# Reading a minibinder interface on a phosphoesterase

The target is a phosphoesterase from the bacterial candidate phyla.

Target sequence: METINSISKIGVISDTHSTHLPDKVKKIFSGVDLIIHAGDHTSQSIITDLEKIAPLVSVRGNMDGAELNLEEQTTLMINNKFKIAVCHGAGIHSTTPQRMYKKFISEIPDVIIFGHTHVPMNKLHAGILLFNPGSPTKGNGVNSVGIINVTNDSFHTEIVIL

Starting binder: QFREGDLSGEEKERLFDLLVEFYVYDSRGEHERAAEVKEKILREFGMSEEDFRAQMAMVRAYIESLR

Structure prediction before any mutation:
């Protein structure tokens, strides 16, 4: 499990499905300390563009090619206090939020970040926050990203409509 | 009076989710929040302290089996 310190603001993005990172995303993510991409980039140019903004943690989505050399999932400890689990969430049975909840329940994370559905979600379920930033390009009428603000004692997640 | 066999599928799912919520808060040391969840379970499902302990033992065993 990777530990990342001195984090106050995290950009959360998923399902870009593009070779071009929208300018609105670059503006919204200006000044974040970390970016998390929950999969389906699907080009190296998305990764390089995000890395120009801040350190990037990415997981592999179902449409990401093996050449991107991405891990299937990861767990982060933020500021030695907040555990964030990240996985794209591909699967064919039950709803994606239910699969993510069951997949990570034994780790007792504070937040599960996932994608796949292209539908934003910011829902506390059984003390665990289920957070999907949606898609900035392919959101079926609502394009979005996520922001997590972190303080010493808490965090606040929000969906940002583009 | 609590009888698990009398619960609908939706009621069983809700009970499971509340028991997990208690487990999560208790595991994090968030005892005030855990106590609030426990009180809600006891009231909503008509559960005794003994019933609650039995239900939690099953939920803990389930979660441990996933590790």
């Amino acid at each position: 499990m990777e530990t990342i310190n001195s984090i106050s603001k995290i950009g959360v993005i998923s399902d870009t499905h593009s070779t071009h990172l929208p300018d609105k995303v670059k503006k919204i993510f200006s000044g974040v300390d970390l970016i998390i991409h929950a999969g389906d980039h699907t080009s190296q140019s998305i990764i390089t563009d995000l890395e120009k903004i801040a350190p990037l943690v990415s997981v592999r989505g179902n449409m990401d090619g093996a050449e991107l050399n991405l891990e299937e999932q990861t767990t982060l400890m933020i500021n030695n206090k907040f555990k964030i689990a990240v996985c794209h969430g591909a699967g064919i049975h039950s709803t994606t939020p239910q699969r993510m909840y069951k997949k990570f329940i034994s780790e007792i994370p504070d937040v599960i970040i996932f994608g796949h559905t292209h539908v934003p979600m910011n829902k506390l379920h059984a003390g665990i926050l289920l957070f999907n930033p949606g898609s900035p390009t392919k959101g079926n009428g609502v394009n979005s990203v996520g922001i997590i603000n972190v303080t010493n004692d808490s965090f606040h997640t929000e969906i940002v409509i583009l | 009076q609590f009888r698990e066999g009398d619960l609908s599928g939706e009621e069983k799912e809700r009970l499971f989710d509340l028991l997990v919520e208690f487990y999560v808060y208790d595991s994090r040391g968030e005892h005030e929040r855990a106590a609030e969840v426990k009180e809600k379970i006891l009231r909503e499902f008509g559960m005794s302290e003994e019933d609650f302990r039995a239900q939690m033992a099953m939920v803990r065993a389930y979660i441990e089996s996933l590790r």

All structures and changes in binding described here come from computation, not from experiment.

## The first helix and the target's loops

Problem 1. The starting binder is our first reference. Arg28, on its first helix, forms a salt bridge with the target's Asp110 and hydrogen bonds to the backbone of Pro109 and Gly127. What does R28T do?

Solution. It is predicted to be very harmful, and the variant cannot be placed on the target with confidence. Threonine is short and uncharged, so it probably can neither reach those loop backbones nor complement the aspartate.

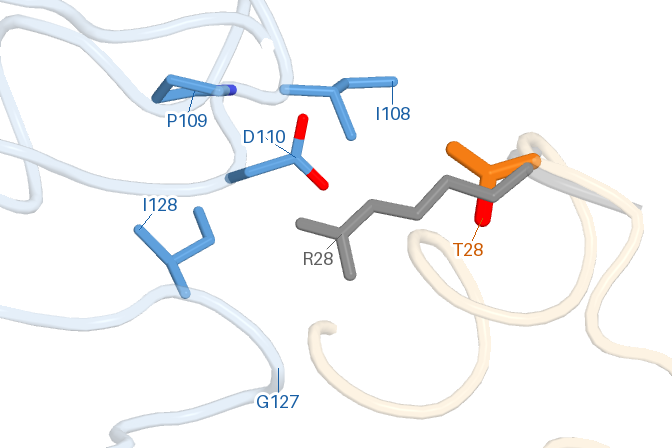
R28T beside the target's Pro109, Asp110 and Gly127, with the old side chain gray, the new one orange and target residues blue. Each close-up shows one of several predicted models, with close polar atoms joined by dashes; some don't hold up in repeat predictions, and the text doesn't count them.

Problem 2. The binder's Glu21 rests against the target's Ala126. Its Ile63, on the third helix, and terminal Arg67 both lie against the target's Ser106, whose backbone also hydrogen bonds with Arg67. How do E21D, I63V and R67L fare together?

Solution. Great harm is predicted, and no reliable binding mode emerges. The first two mutations shorten side chains and the third removes a hydrogen bond donor. Any of these could loosen the fit, but this round cannot separate them.

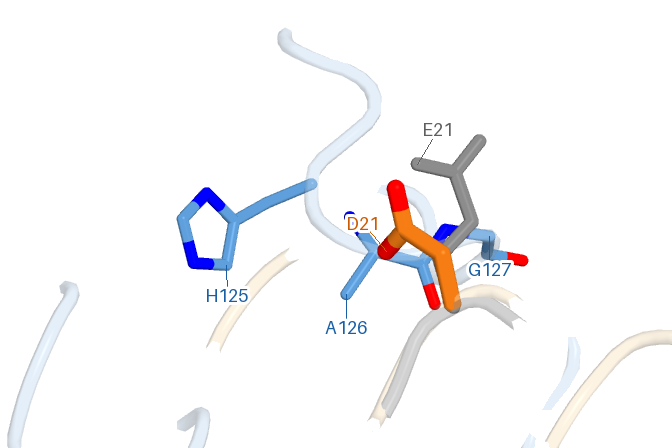
E21D near the target's His125, Ala126 and Gly127.

Problem 3. Asp17 of the binder grazes the target's Tyr101, His125 and Ala126, while the binder's Tyr25 leans on Gly127. What follows from D17V with Y25S?

Solution. The pair is predicted to be harmful, leaving the binder's position uncertain. Glycine exposes a patch of backbone that a ring can cover and serine may not. Valine, meanwhile, cannot hydrogen bond and is a modest helix former. Either change could be responsible.

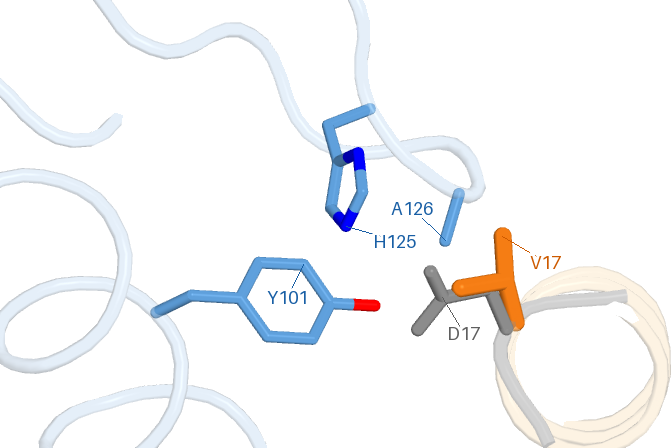
D17V near the target's Tyr101, His125 and Ala126.

Problem 4. What if the binder's Asp17, with its light touch on the target's Tyr101, His125 and Ala126, changes alone through D17S?

Solution. This is predicted to be harmless, with no clear gain. Ser17 only brushes Ala126, and the binder's Ser27 now settles against the target's Ile108. A small polar side chain seems sufficient at position 17 in this design. The reference stays as it is.

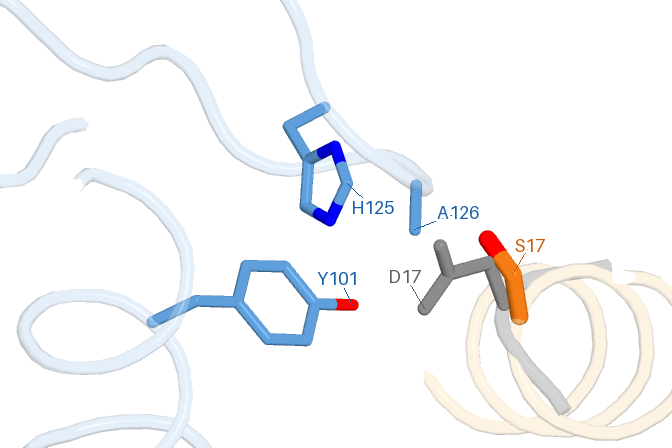
D17S near the target's Tyr101, His125 and Ala126.

Problem 5. The binder's Phe16 skims the target's Tyr101, and its Arg28 bonds with Asp110 and the backbone of Pro109 and Gly127. Where do F16Y and R28H lead?

Solution. They lead to a variant with no dependable placement, and the change is predicted to be harmful. Histidine is shorter than arginine and mostly neutral, so a lost salt bridge is a plausible cause, consistent with round 1. The added hydroxyl at position 16 may also contribute.

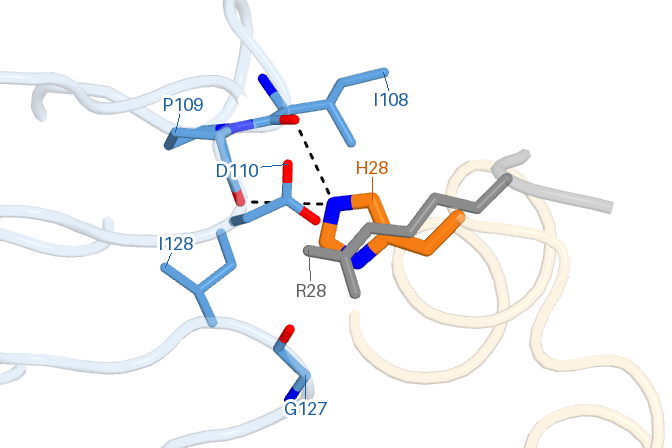
R28H beside the target's Pro109, Asp110 and Gly127.

Problem 6. D17L replaces the binder's aspartate at the edge of the target's Tyr101, His125 and Ala126, and R28F replaces its arginine paired with Asp110. How do two hydrophobic side chains do here?

Solution. They are predicted to be very harmful, and the complex is no longer modelled convincingly. Phenylalanine offers neither charge nor hydrogen bond donors to a site that appears to need them. Leu17 may share the blame, but threonine, histidine and phenylalanine at position 28 all point to the value of arginine.

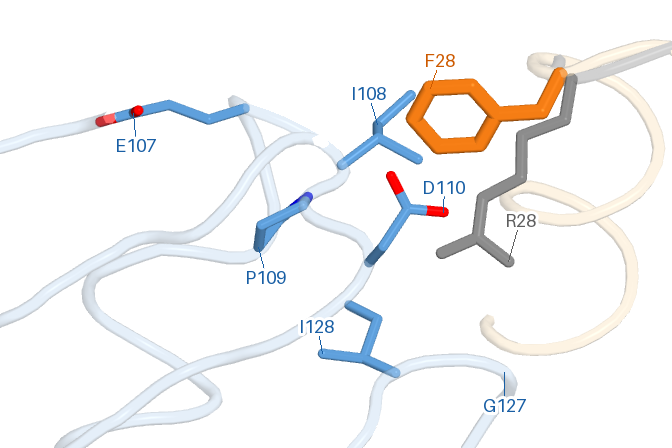
R28F beside the target's Pro109, Asp110 and Gly127.

## Around the target's Ile105 and Ile108

Problem 7. Tyr25 of the binder covers the target's Gly127, and Leu66, on its third helix, just reaches Lys102, Ile105 and Ser106. What is the effect of Y25L with L66E?

Solution. The predicted effect is strongly harmful, with no trustworthy pose to inspect. Leucine lacks tyrosine's flat face, and glutamate may bring a charge too near the nonpolar Ile105, even with Lys102 close by. The two effects cannot be told apart.

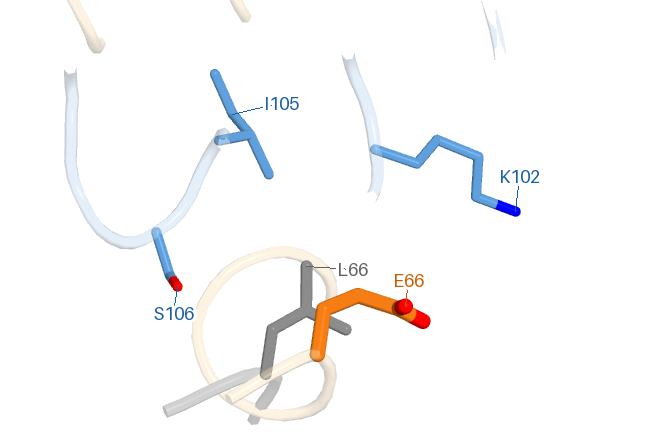
L66E near the target's Lys102, Ile105 and Ser106.

Problem 8. The binder's Val24 nestles against the target's Ile108, Gly127 and Ile128, and its Ser27 lightly touches Ile108. What happens with V24D and S27F?

Solution. This combination is predicted to be very harmful, and the binder finds no clear seat. Placing aspartate against isoleucines would strip water from a charge without giving it a partner. The bulky Phe27 could also crowd Ile108.

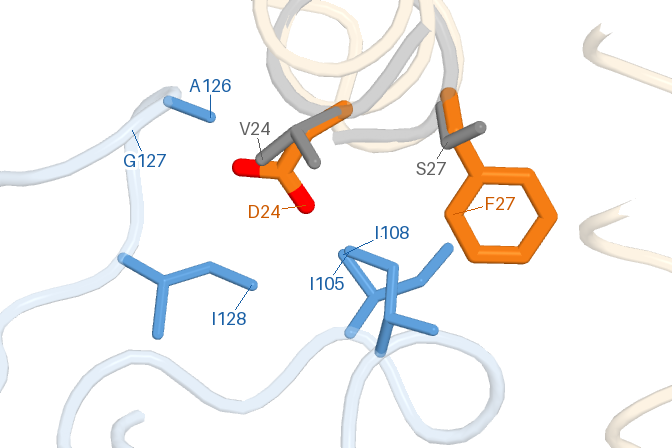
V24D and S27F near the target's Ile108, Gly127 and Ile128.

## The binder's framework and the target's helix

Problem 9. Neither Glu32, on the binder's second helix, nor Glu49, on its third, makes steady contact with the target. What comes of E32A with E49P?

Solution. The pair is predicted to be helpful and is carried forward in a new reference. Both positions remain out of contact, yet the binder's Glu13 gains a salt bridge with the target's Lys102, and its Phe16 now presses on Ile105. Alanine favors helices and proline can suit a helix's start, so the framework may settle differently. The contacts do not show which mutation matters.

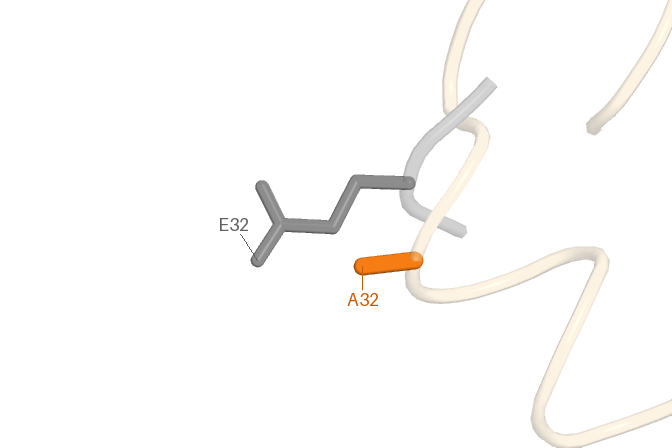
E32A, with no target residue close enough to draw.

Problem 10. His31, on the binder's second helix, has no lasting contact with the target. How does H31Y compare with the reference?

Solution. H31Y is predicted to be helpful, and joins the reference. Tyr31 does not engage the target either, but the first helix changes partners. The binder's Glu13 trades its salt bridge with Lys102 for a backbone hydrogen bond with the target's Gln98, and Phe16 leaves Ile105 for Gln98 and Tyr101. The benefit is presumably indirect, and its cause is unclear.

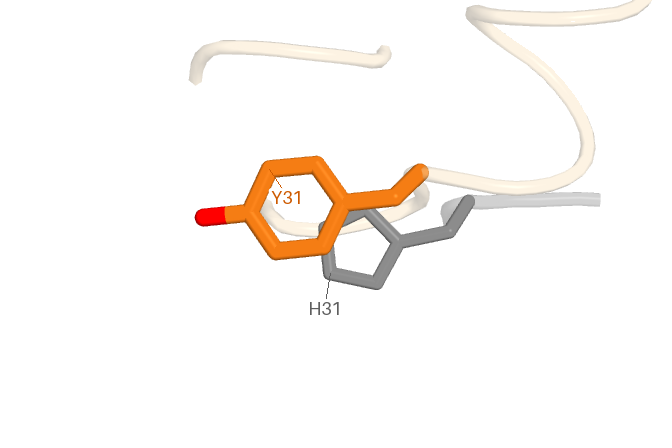
H31Y, with no target residue near enough to show.

Problem 11. The binder's Phe16 now lies across the target's Gln98, Tyr101 and Lys102, while its Glu21 still meets Ala126. What do F16I and E21K do?

Solution. The prediction is that they are very harmful, and the binding mode becomes uncertain. Isoleucine probably cannot cover the stretch of target helix that the ring does. Lysine reverses the charge at position 21, which might matter as well, although the glutamate has no salt bridge with the target to lose.

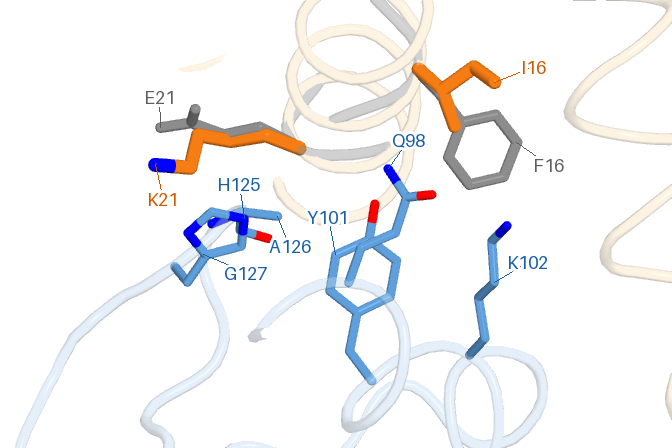
F16I and E21K near the target's Gln98, Tyr101, Lys102 and Ala126.

Problem 12. Lys38 and Ile41, on the binder's second helix, have no steady target partners, and its Leu66 only grazes the target's Lys102, Ile105 and Ser106. What results from K38M, I41T and L66Q?

Solution. Together they are predicted to be helpful, and all three enter the reference. Met38 and Thr41 stay off the interface, while Gln66 rests on Ile105. The binder's Ile63 loses its packing with Ser106, and Arg67 its hydrogen bond to that residue's backbone, so those contacts appear dispensable here. Glutamine may suit a partly exposed edge, but this round alone cannot assign the credit.

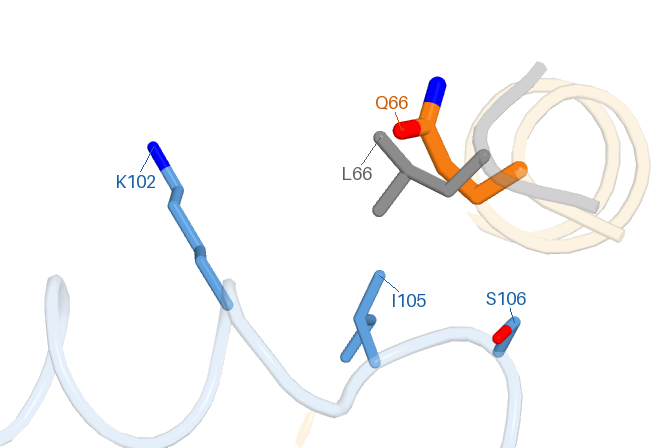
L66Q near the target's Lys102, Ile105 and Ser106.

Problem 13. Asp26 sits on the binder's first helix without a steady target contact. Does D26E change anything?

Solution. Very little: it is predicted to be harmless, and is not kept. Glu26 preserves the charge and also stays clear of the target. The binder's Arg67 regains its hydrogen bond to the backbone of the target's Ser106 with no evident benefit, again suggesting that this bond is not decisive.

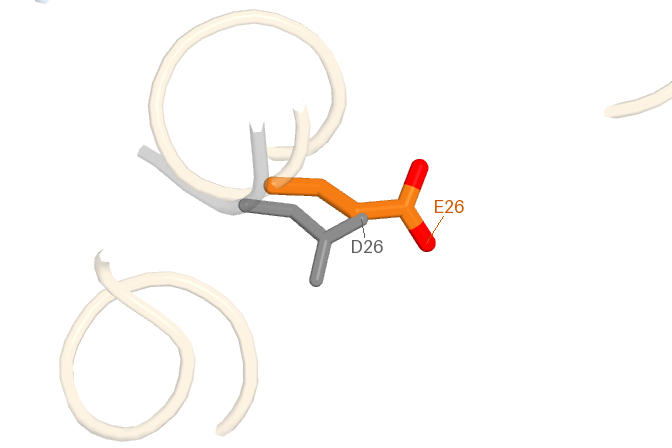
D26E, with no target residue within drawing range.

## The binder's third helix and its neighbors

Problem 14. The binder's Gln66 rests on the target's Ile105. What happens when Q66L restores the starting leucine, leaving Met38 and Thr41 in place?

Solution. The reversal is predicted to be harmful. Leu66 makes only glancing contact with Ile105 and Ser106, and the binder's Arg67 stops packing against Ser106. This isolates a contribution from glutamine. Its unbranched chain may lie along Ile105 while its amide stays in water, so a more hydrophobic residue need not pack better.

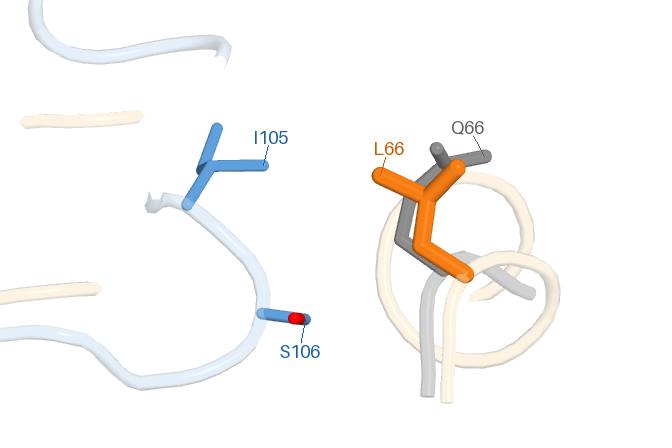
Q66L near the target's Ile105 and Ser106.

Problem 15. Glu13 of the binder shares a backbone hydrogen bond with the target's Gln98, and its Gln66 lies on Ile105. How does the design respond to E13Q with Q66E?

Solution. Although net charge is unchanged, the swap is predicted to be very harmful, and no convincing complex forms in the model. As in round 7, a carboxylate beside Ile105 may be costly. Both rounds include another mutation, however, and losing the charge at position 13 could also count.

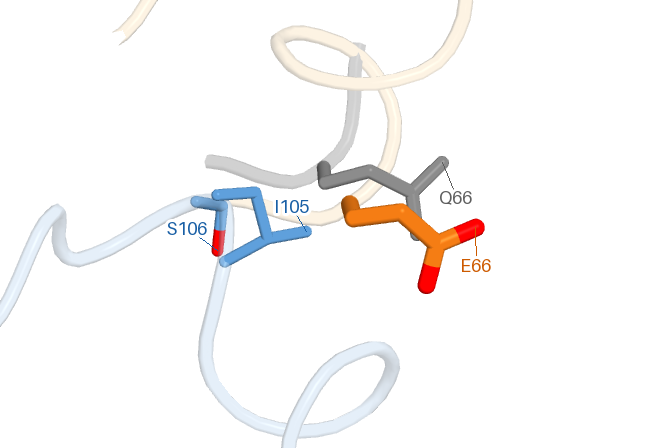
Q66E near the target's Ile105 and Ser106.

Problem 16. The binder's Val20 fits against the target's Tyr101 and Ile105, its Glu21 against Ala126, and its Tyr62 against Ile105. What do V20T, E21W and Y62A bring?

Solution. They are predicted to be severely harmful, leaving the binder's placement in doubt. Threonine puts a hydroxyl into a nonpolar contact, alanine removes a ring from Ile105, and tryptophan may be too large beside Ala126. No single one can be blamed.

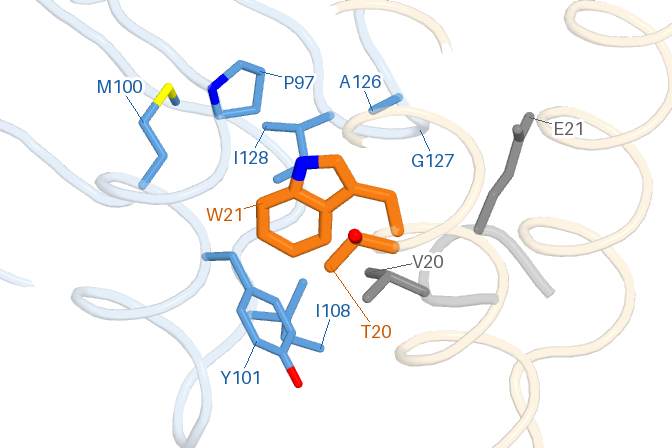
E21W and V20T near the target's Tyr101, Ile108, Ala126 and Gly127.

Problem 17. Phe22, on the binder's first helix, does not steadily touch the target. What does F22Y do?

Solution. It is predicted to be harmless but no better, so the reference stands. Tyr22 likewise has no steady target partner, and keeping the ring probably preserves its role within the binder.

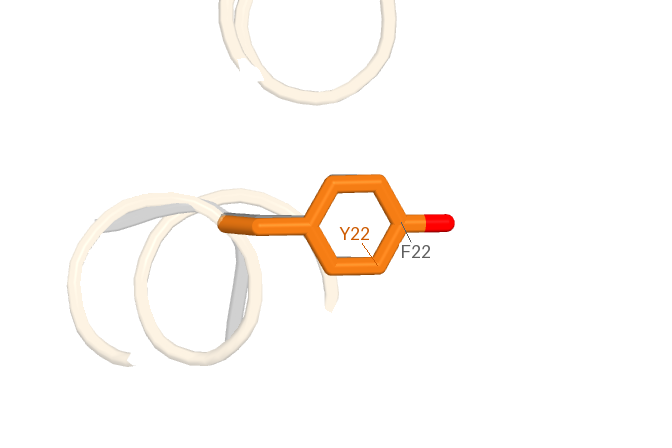
F22Y, with no target residue close enough to appear.

## What this target wants from a binder

The best design overall comes from round 12 and carries H31Y, E32A, K38M, I41T, E49P and L66Q. It is predicted to bind far better than the start, with a confidently modelled interface.

Final binder: QFREGDLSGEEKERLFDLLVEFYVYDSRGEYARAAEVMEKTLREFGMSPEDFRAQMAMVRAYIESQR

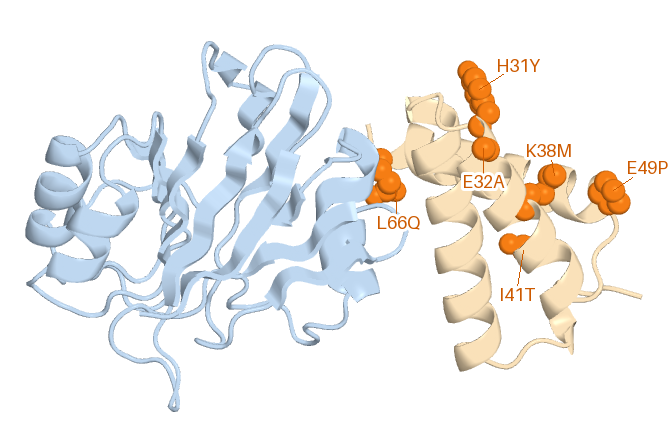
The whole final complex, with the target pale blue, the binder pale orange and side chains that differ from the start as orange spheres.

The predictions favor a first helix with a nonpolar center and polar anchors. The binder's Val20, Tyr23 and Val24 cover the target's Tyr101, Ile105, Ile108 and Ile128, while Glu21 meets Ala126 and the ring of Tyr25 covers Gly127. At one end, the binder's Arg28 supplies the length and positive charge to reach the target's Asp110 and the Gly127 backbone. At the other, its aromatic Phe16 lies on the target's helix and Glu13 bonds with Gln98. Position 17 seems to suit a small polar residue: the binder's Asp17 hydrogen bonds with Gln98, Tyr101 and His125 in the final model, though serine is tolerated in the starting design.

From the binder's third helix, Tyr62, Ile63 and Gln66 gather around the target's Ile105, with Arg67 just beyond on Ser106. Neutral glutamine is favored over leucine at position 66. Framework changes such as H31Y can also improve predicted binding without touching the target.

The clearest predicted warning is against replacing Arg28. On weaker evidence, from combined mutations, the predictions also discourage polar groups at binder positions 20 and 24, a negative charge at 66, hydrophobic residues at 17, replacing Glu21, and losing the rings at 16, 25 and 62.